# A Nanobody on an Aromatic Strand: Reading an Endonuclease Interface

How does a binder hold a surface that is greasy and polar at once? The target here was an endonuclease from Erwiniaceae, possibly one domain of it. The site offered aromatic and aliphatic side chains, which favor apolar partners, beside exposed strand backbone, whose polar groups need hydrogen bonds or water. Each binder side chain had to suit its own patch of that mixture. Every structure and every binding outcome below was computed, not measured, so whether any of these designs really binds is unknown.

Target sequence: MGKYYYVNTKAGSAGVYRVHTAHCPSLPSLNDRFFLGTFYAPLDAIKQARKYYAYAEGCKTCCPQRKNKEKIIKNQSVTTIMPSC

The binder was a nanobody, which meets its target mainly through three loops, CDR1 to CDR3. Its residues are numbered sequentially along the chain shown, not by an antibody scheme.

Starting nanobody, the first baseline: QVQLQESGGGLVQAGGSLRLSCAASERSYIIIGMGWFRQAPGREREFLAQIYWDNGITYYAESVKDRTTISRDNAKNTVYLEMNNLNADDTGIYFCAALLKRRGTGEPPPLYWGQGTQVTVSS

This is the structural model for those sequences.
């Protein structure tokens, strides 16, 4: 099973709506977050949030961006698990 | 502005069921999703259930998932909560919340809250 993700319903100072895992230390209060669902990877949760918030990005702590496309360990299975967020 | 109107609260017997409804009154908005929360006296508001409007996918808090059902009526812009086998710990104010996007704008959808409806479980 994937992880639970939320989006902050209030933009930060740069106008960005941050996506968090449920255990993020920076998780917004209940009044300021919307449950996105369960996802295996942060990019899938961010894609969901972008349906509603064009400028949605992952929290740098719980949803670090994966920039290195050159990583050799590329799993061909669709069940690849992303253990960190 | 947008108003969320909860109904169906009141006094219920222990072991009984509650059935709540919440209607989004403003037709100029698209419903993204609606959910139910509750708050017992002296406690934080807690999540109960959520339903996405376009695909009907539901999510439930683990503590209540075995006795709780969330559903929707698209024609009435109304979300429903049914909870069975009530006990005194279910007493509290039940809130509806909705993420609503204004039609024809690029405005980011804010989260809206209802005023709440009291549910009291007696033995």
């Amino acid at each position: 099973m994937g992880k639970y993700y939320y989006v902050n319903t209030k933009a930060g100072s740069a106008g960005v709506y941050r996506v968090h895992t449920a255990h993020c230390p920076s998780l917004p209060s209940l009044n300021d977050r919307f449950f996105l669902g369960t996802f295996y990877a942060p990019l899938d949760a961010i894609k969901q949030a972008r349906k509603y918030y064009a400028y949605a990005e992952g929290c740098k702590t719980c949803c670090p961006q994966r920039k290195n496309k050159e990583k050799i360990i590329k799993n061909q299975s669709v069940t690849t698990i992303m253990p960190s967020c | 502005q947008v108003q969320l109107q909860e109904s169906g609260g009141g006094l219920v017997q222990a072991g009984g069921s509650l059935r709540l409804s919440c209607a989004a009154s403003e037709r100029s908005y698209i419903i993204i999703g609606m959910g139910w929360f509750r708050q017992a006296p002296g406690r934080e508001r807690e999540f109960l259930a959520q339903i996405y409007w376009d695909n009907g996918i539901t999510y439930y808090a683990e503590s209540v998932k075995d006795r709780t059902t969330i559903s929707r009526d698209n024609a009435k812009n109304t979300v429903y909560l049914e909870m069975n086998n009530l006990n005194a710990d279910d007493t509290g104010i039940y809130f509806c919340a909705a993420l609503l996007k204004r039609r024809g704008t690029g405005e980011p959808p804010p989260l809206y809250w209802g005023q709440g409806t009291q549910v009291t479980v007696s033995s």

## The CDR3 tip, with CDR2 alongside

The first variant combined P109V and L111Y, and its predicted binding was much weaker. In the baseline, binder Pro109 lay against target Tyr52 and Tyr53, with a backbone hydrogen bond to Tyr53, while binder Leu111 touched target Thr9. The variant's model was too uncertain to show what replaced these contacts. Tyrosine is larger and more polar than leucine, which may have suited the spot poorly, but the pair cannot be separated. The baseline stood.

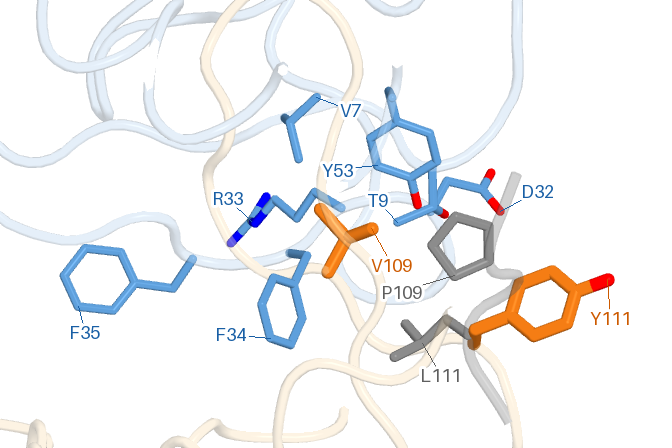
P109V and L111Y laid onto the earlier design's pose, with the old side chains gray, the new ones orange and target residues including Thr9, Phe34 and Tyr53 blue. Each close-up shows one of several predicted models, with close polar atoms joined by dashes; the text goes by what most predictions agree on, which may be fewer bonds.

Next came Y59E with P108S, a pair predicted to be deleterious. Binder Tyr59, in CDR2, had rested on target Phe35 and Gly37; binder Pro108, in CDR3, had touched target Tyr17 and Tyr53. No reliable new pose emerged. One plausible cost was glutamate's negative charge where an aromatic ring had met phenylalanine, though P108S may have contributed. The baseline was unchanged.

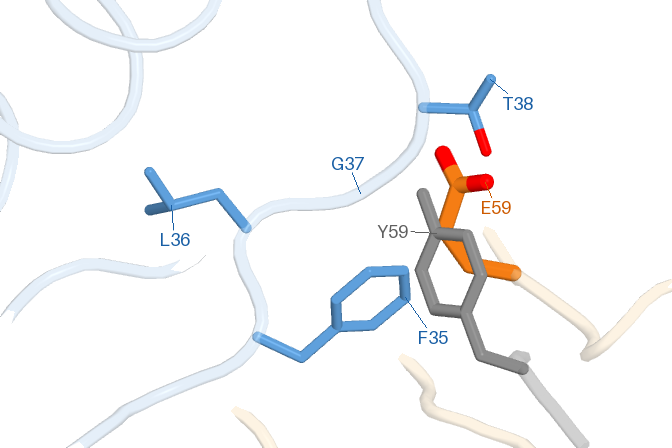
Close-up of Y59E with target residues Phe35, Leu36, Gly37 and Thr38.

The third variant carried L99W and L111H, both in CDR3, and ranked far worse. Binder Leu99 had packed against target Phe34, and Leu111 against Thr9. Again the modelled pose could not be trusted. Tryptophan is much bulkier than leucine and histidine more polar, so either change could have disturbed the fit. The original leucines stayed.

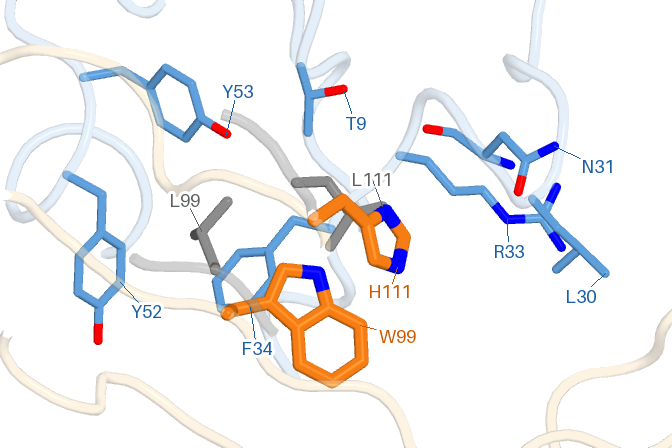
Close-up of L99W and L111H with target residues including Thr9, Phe34, Tyr52 and Tyr53.

## CDR2 on the strand, CDR1 beside it

Y52I was a single substitution, and it was predicted to be damaging. Binder Tyr52, in CDR2, had packed on target Phe34, Leu36 and Tyr52, and its side chain had hydrogen-bonded to the backbone of Phe35 and Leu36. Isoleucine kept only the contact with Phe34. It is apolar but not aromatic, and the loss of a broad ring probably mattered. Tyrosine remained in the baseline.

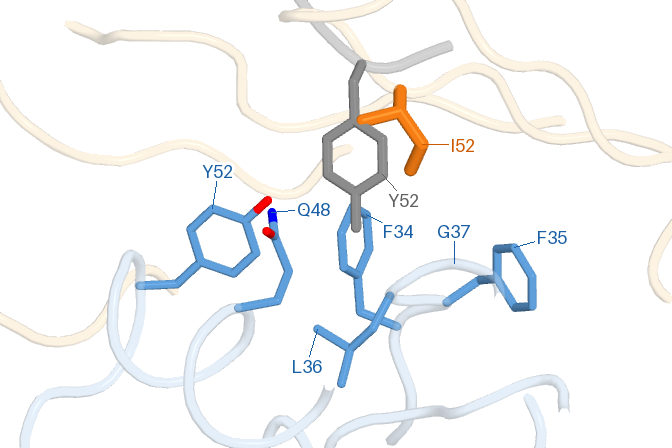
Close-up of Y52I with target residues including Phe34, Phe35, Leu36 and Tyr52.

G33N and L99N were then combined, and predicted binding was much weaker. Binder Gly33, in CDR1, had only grazed target Phe34, whereas Leu99 had packed on it. The resulting arrangement was not modelled with confidence. A likely problem was the polar amide of asparagine replacing leucine's apolar surface, but the added bulk at position 33 could also have counted. Neither substitution was carried forward.

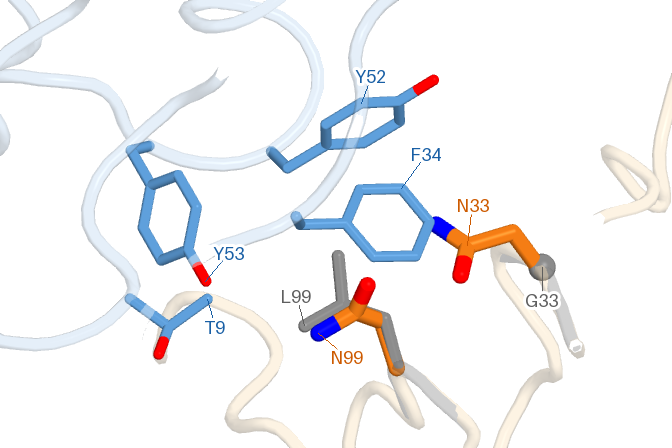
G33N and L99N laid onto the earlier design's pose, with target residues Thr9, Phe34, Tyr52 and Tyr53.

## The outer stretch of CDR3

R102K was predicted to be neutral. Binder Arg102 had no lasting contact with the target, and neither did Lys102. Both side chains are positively charged, so little changed chemically. Elsewhere, binder Gln50 gained a contact with target Phe35, without a visible benefit to the ranking. Arginine was retained.

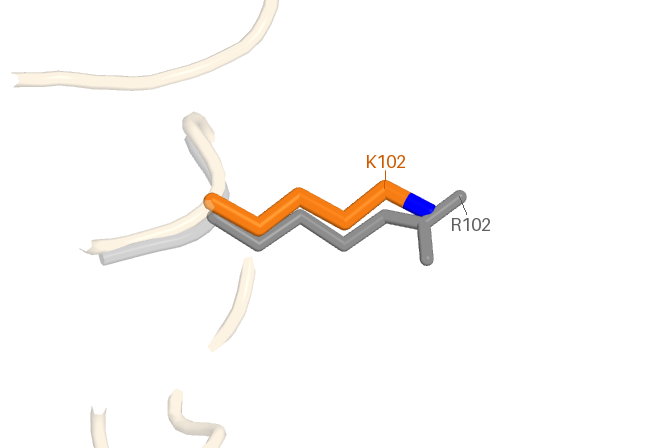
Close-up of R102K, where no target residue is close enough to be drawn.

T105S and P110K, also in CDR3, came together, and this variant ranked better. Neither position held a steady target contact before or after. Around them, binder Gln50 gained packing on target Phe35 and binder Trp113 on Leu30, while Leu111 loosened its hold on Thr9. These small shifts do not clearly explain the gain, and nothing shows which substitution produced it. Ser105 and Lys110 both entered the new baseline.

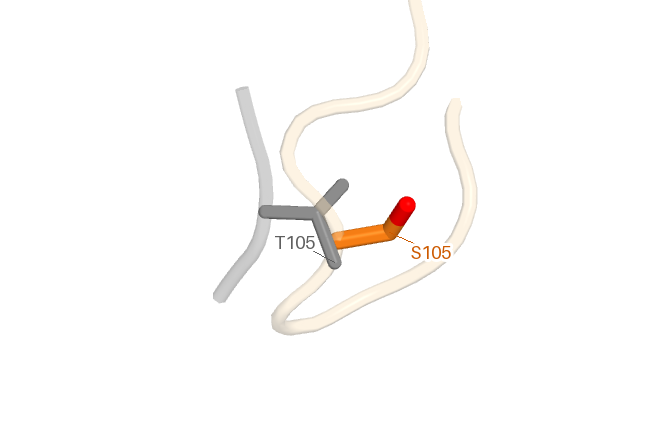
Close-up of T105S, where no target residue is close enough to be drawn.

## The CDR3 contact surface

L99F with P109D was predicted to be strongly deleterious. Leu99 had been packed on target Phe34, and Pro109 had sat against Tyr52 and Tyr53. The new pose was unreliable. Aspartate put a negative charge where a compact apolar ring had been, a plausible cost, although the larger Phe99 was never isolated from it. The baseline kept both original residues.

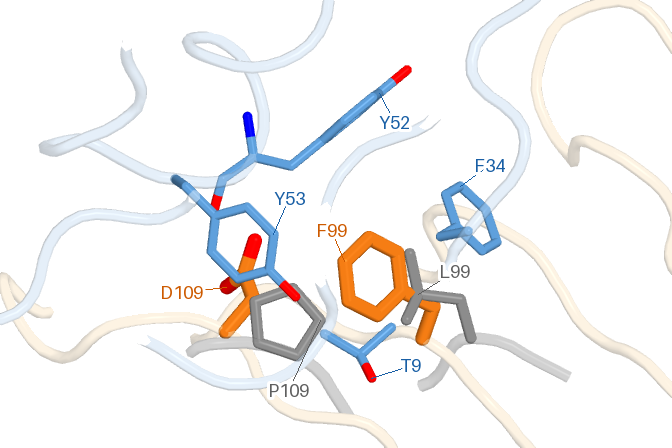
Close-up of L99F and P109D with target residues Thr9, Phe34, Tyr52 and Tyr53.

R102K was repeated on the new baseline and was again tolerated, with no meaningful change in predicted binding. The side chain still had no steady partner on the target, and its positive charge was preserved. Arg102 stayed.

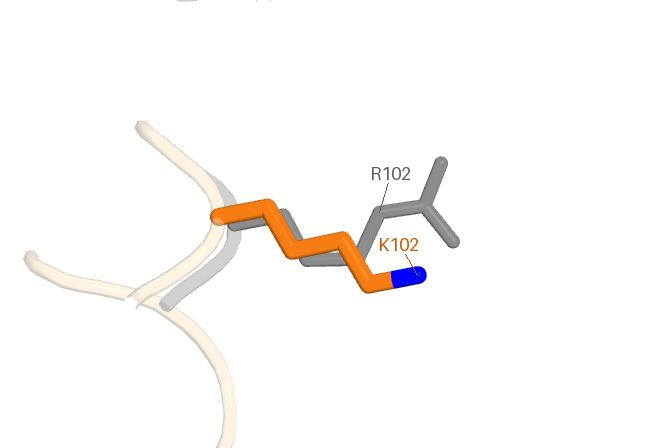
Close-up of R102K on the later baseline, where no target residue is close enough to be drawn.

L99F returned, this time with L111K, and predicted binding was much weaker. This pose could be read. Phe99 touched target Thr9, Phe34 and Tyr53, more residues than leucine had reached, and the Lys111 side chain hydrogen-bonded to the backbone of Leu30. Meanwhile, binder Tyr52 lost its contact with target Tyr52, and binder Pro108 lost Tyr17. Extra contacts were evidently not enough; placing lysine's charge where leucine had been apolar may have been costly. Neither substitution was kept.

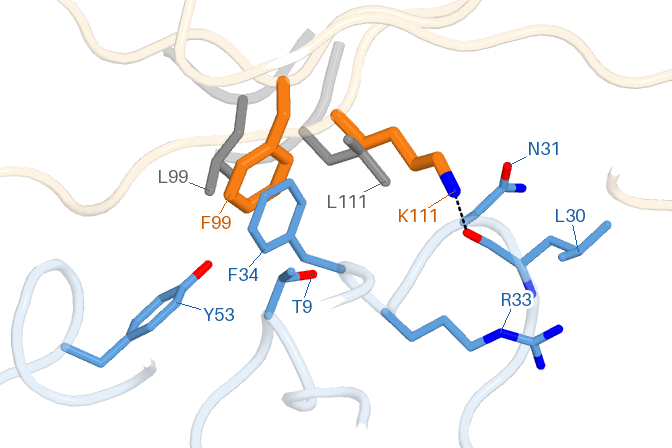
Close-up of L99F and L111K with target residues including Thr9, Leu30, Arg33, Phe34 and Tyr53.

Y52W and P108I together ranked about the same as the baseline. Trp52 still packed on target Phe34, Leu36 and Tyr52, but without the tyrosine's hydrogen bonds to the strand backbone. Ile108 kept Tyr17 and gave up Tyr53. Leu111 gained a contact with Phe34, and Trp113 a hydrogen bond to Asn31. Retaining an aromatic ring at position 52 may have helped preserve the ranking, though opposing effects within the pair could also have canceled. The baseline did not change.

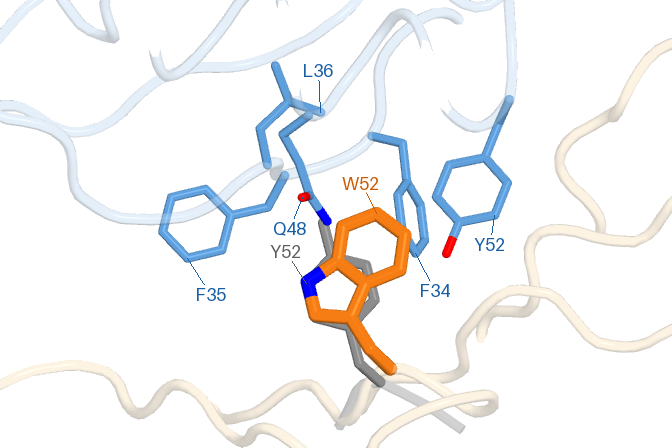
Close-up of Y52W with target residues including Phe34, Phe35, Leu36 and Tyr52.

K101R and K110P formed the next variant, which ranked far worse. The second substitution restored the starting design's proline. Neither lysine had made a steady target contact, and the new pose was uncertain, so the contacts offer no explanation. The result was compatible with a preference for Lys110, but K101R prevented a firm conclusion. Both lysines stayed.

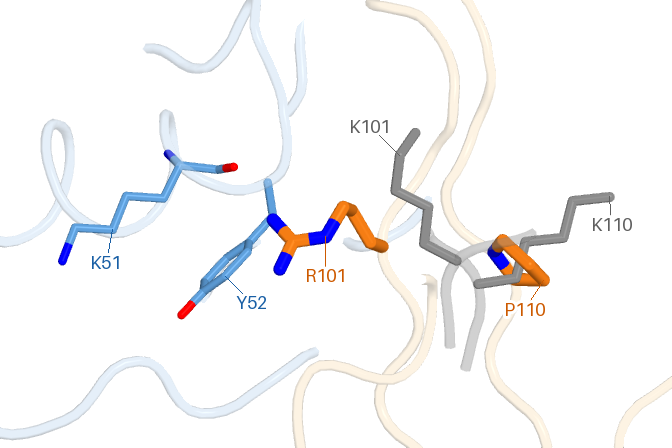
K101R and K110P laid onto the earlier design's pose, with target residues Lys51 and Tyr52.

## CDR2 and the CDR3 tip revisited

Y59H with L111Q was predicted to be highly damaging. His59 still lay on target Phe35 but lost Gly37. Gln111 only brushed Leu30, Asn31 and Arg33, and binder Trp113 lost its packing on Leu30. Both new side chains are more polar than those they replaced, a plausible handicap on this apolar surface, but their effects remained entangled. Tyr59 and Leu111 were retained.

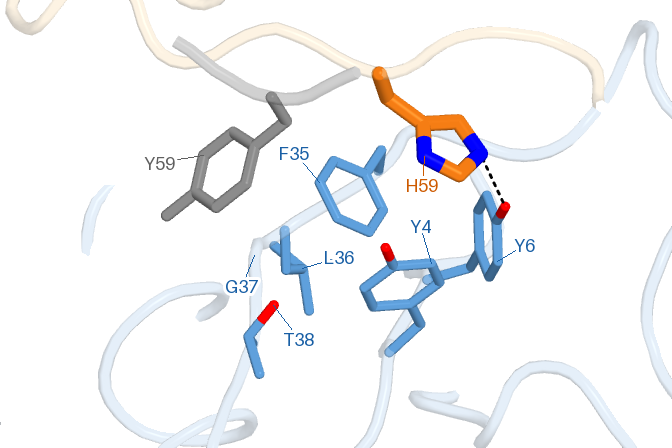
Close-up of Y59H with target residues including Tyr4, Phe35, Leu36 and Gly37.

Q50K and Y52D, both in CDR2, gave much weaker predicted binding. Gln50 had packed on target Phe34 and Phe35, and its side chain had hydrogen-bonded to the backbone of Phe35. Tyr52 had its aromatic packing and backbone hydrogen bonds nearby. The replacement contacts could not be resolved. Aspartate supplied charge instead of an aromatic ring, a likely penalty, but Q50K may have shared in it. The baseline held.

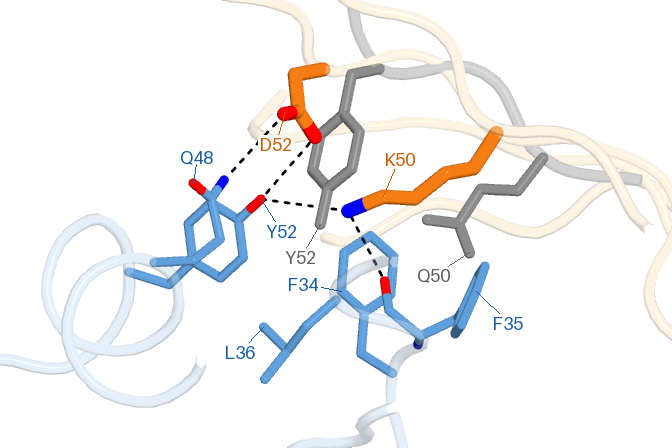
Close-up of Q50K and Y52D with target residues including Phe34, Phe35, Leu36 and Tyr52.

Y52F, made alone, was predicted to be highly advantageous. Phe52 kept its packing on target Phe34 and Leu36, but lost the contact with target Tyr52 and both side-chain hydrogen bonds to the strand backbone. Binder Ile32, in CDR1, gained a contact with Phe34. The likely lesson is that the apolar ring suited this patch and the polar hydroxyl was dispensable. Phe52 joined Ser105 and Lys110 in the baseline.

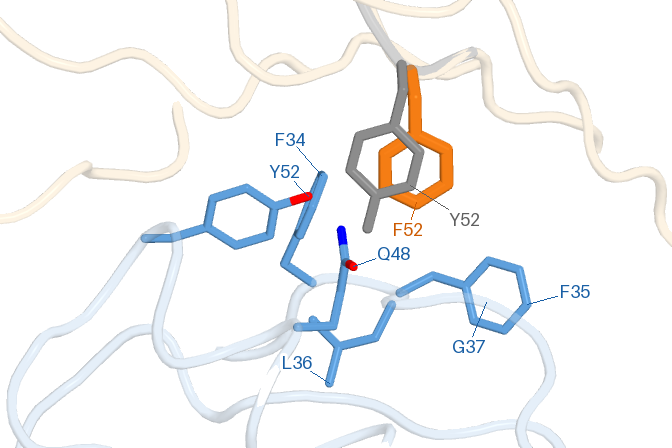
Close-up of Y52F with target residues including Phe34, Phe35, Leu36 and Tyr52.

P109K, another single substitution, ranked far worse. Lys109 still packed on target Tyr52 and Tyr53, kept the backbone hydrogen bond to Tyr53, and added a side-chain hydrogen bond to the backbone of Tyr52. Trp113 also gained a hydrogen bond to Asn31, while Pro108 lost Tyr17. The contacts do not account for so large a drop; swapping a compact apolar ring for a long charged chain may have carried a cost they do not show. Pro109 stayed.

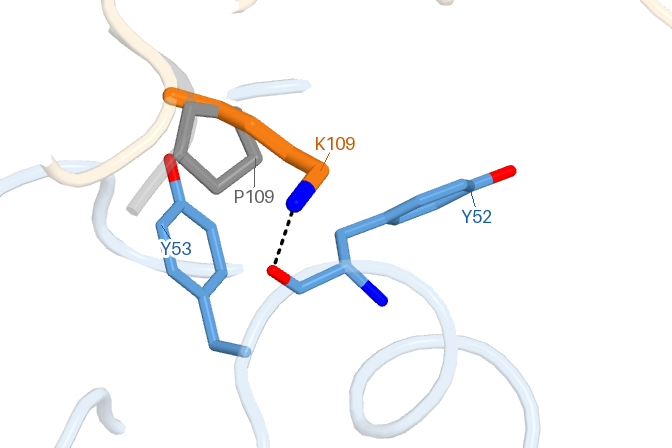
Close-up of P109K with target residues Tyr52 and Tyr53.

## The assembled interface

The best design overall was therefore the starting nanobody with Y52F, T105S and P110K. Its predicted binding was far stronger than the starting design's, and its interface was modelled with confidence.

Final nanobody: QVQLQESGGGLVQAGGSLRLSCAASERSYIIIGMGWFRQAPGREREFLAQIFWDNGITYYAESVKDRTTISRDNAKNTVYLEMNNLNADDTGIYFCAALLKRRGSGEPPKLYWGQGTQVTVSS

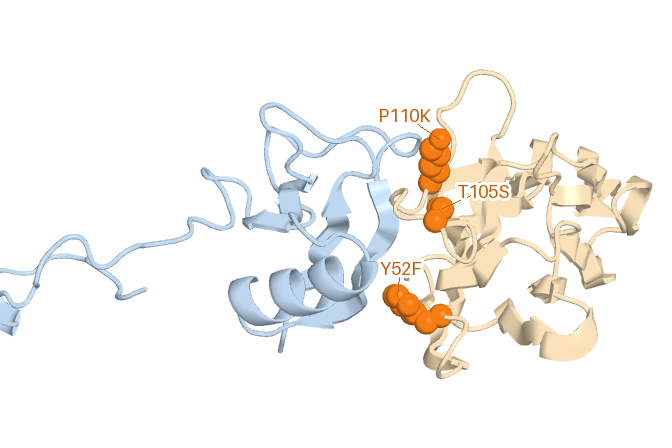
The whole final complex, with the target pale blue, the binder pale orange and the side chains that differ from the start shown as orange spheres.

## What this target wants from a binder

The predictions favored an aromatic, largely apolar side chain at binder position 52, facing target Phe34 and Leu36. Phenylalanine was best, isoleucine was worse, and tryptophan was neutral in a pair. Beside it, Gln50 combined packing with a hydrogen bond to the strand backbone, and Tyr59 covered Phe35 and Gly37. Both are sensible to keep, although they were changed only in pairs.

In CDR3, the predictions favored leucine at 99 and 111 and proline at 109. Every variant that altered either leucine ranked far worse, but always with a second substitution. For Pro109, the lysine result stood alone. Position 108 looked less settled: isoleucine appeared in a neutral pair, serine in a worse one. Arg102 could become lysine without consequence, while Ser105 and Lys110 are worth keeping together because their separate effects are unknown.

What the predictions advised against was charge or added polarity on the apolar contact surface, and trust in contact tallies alone. An added hydrogen bond did not rescue Lys109, and losing two did not hold back Phe52.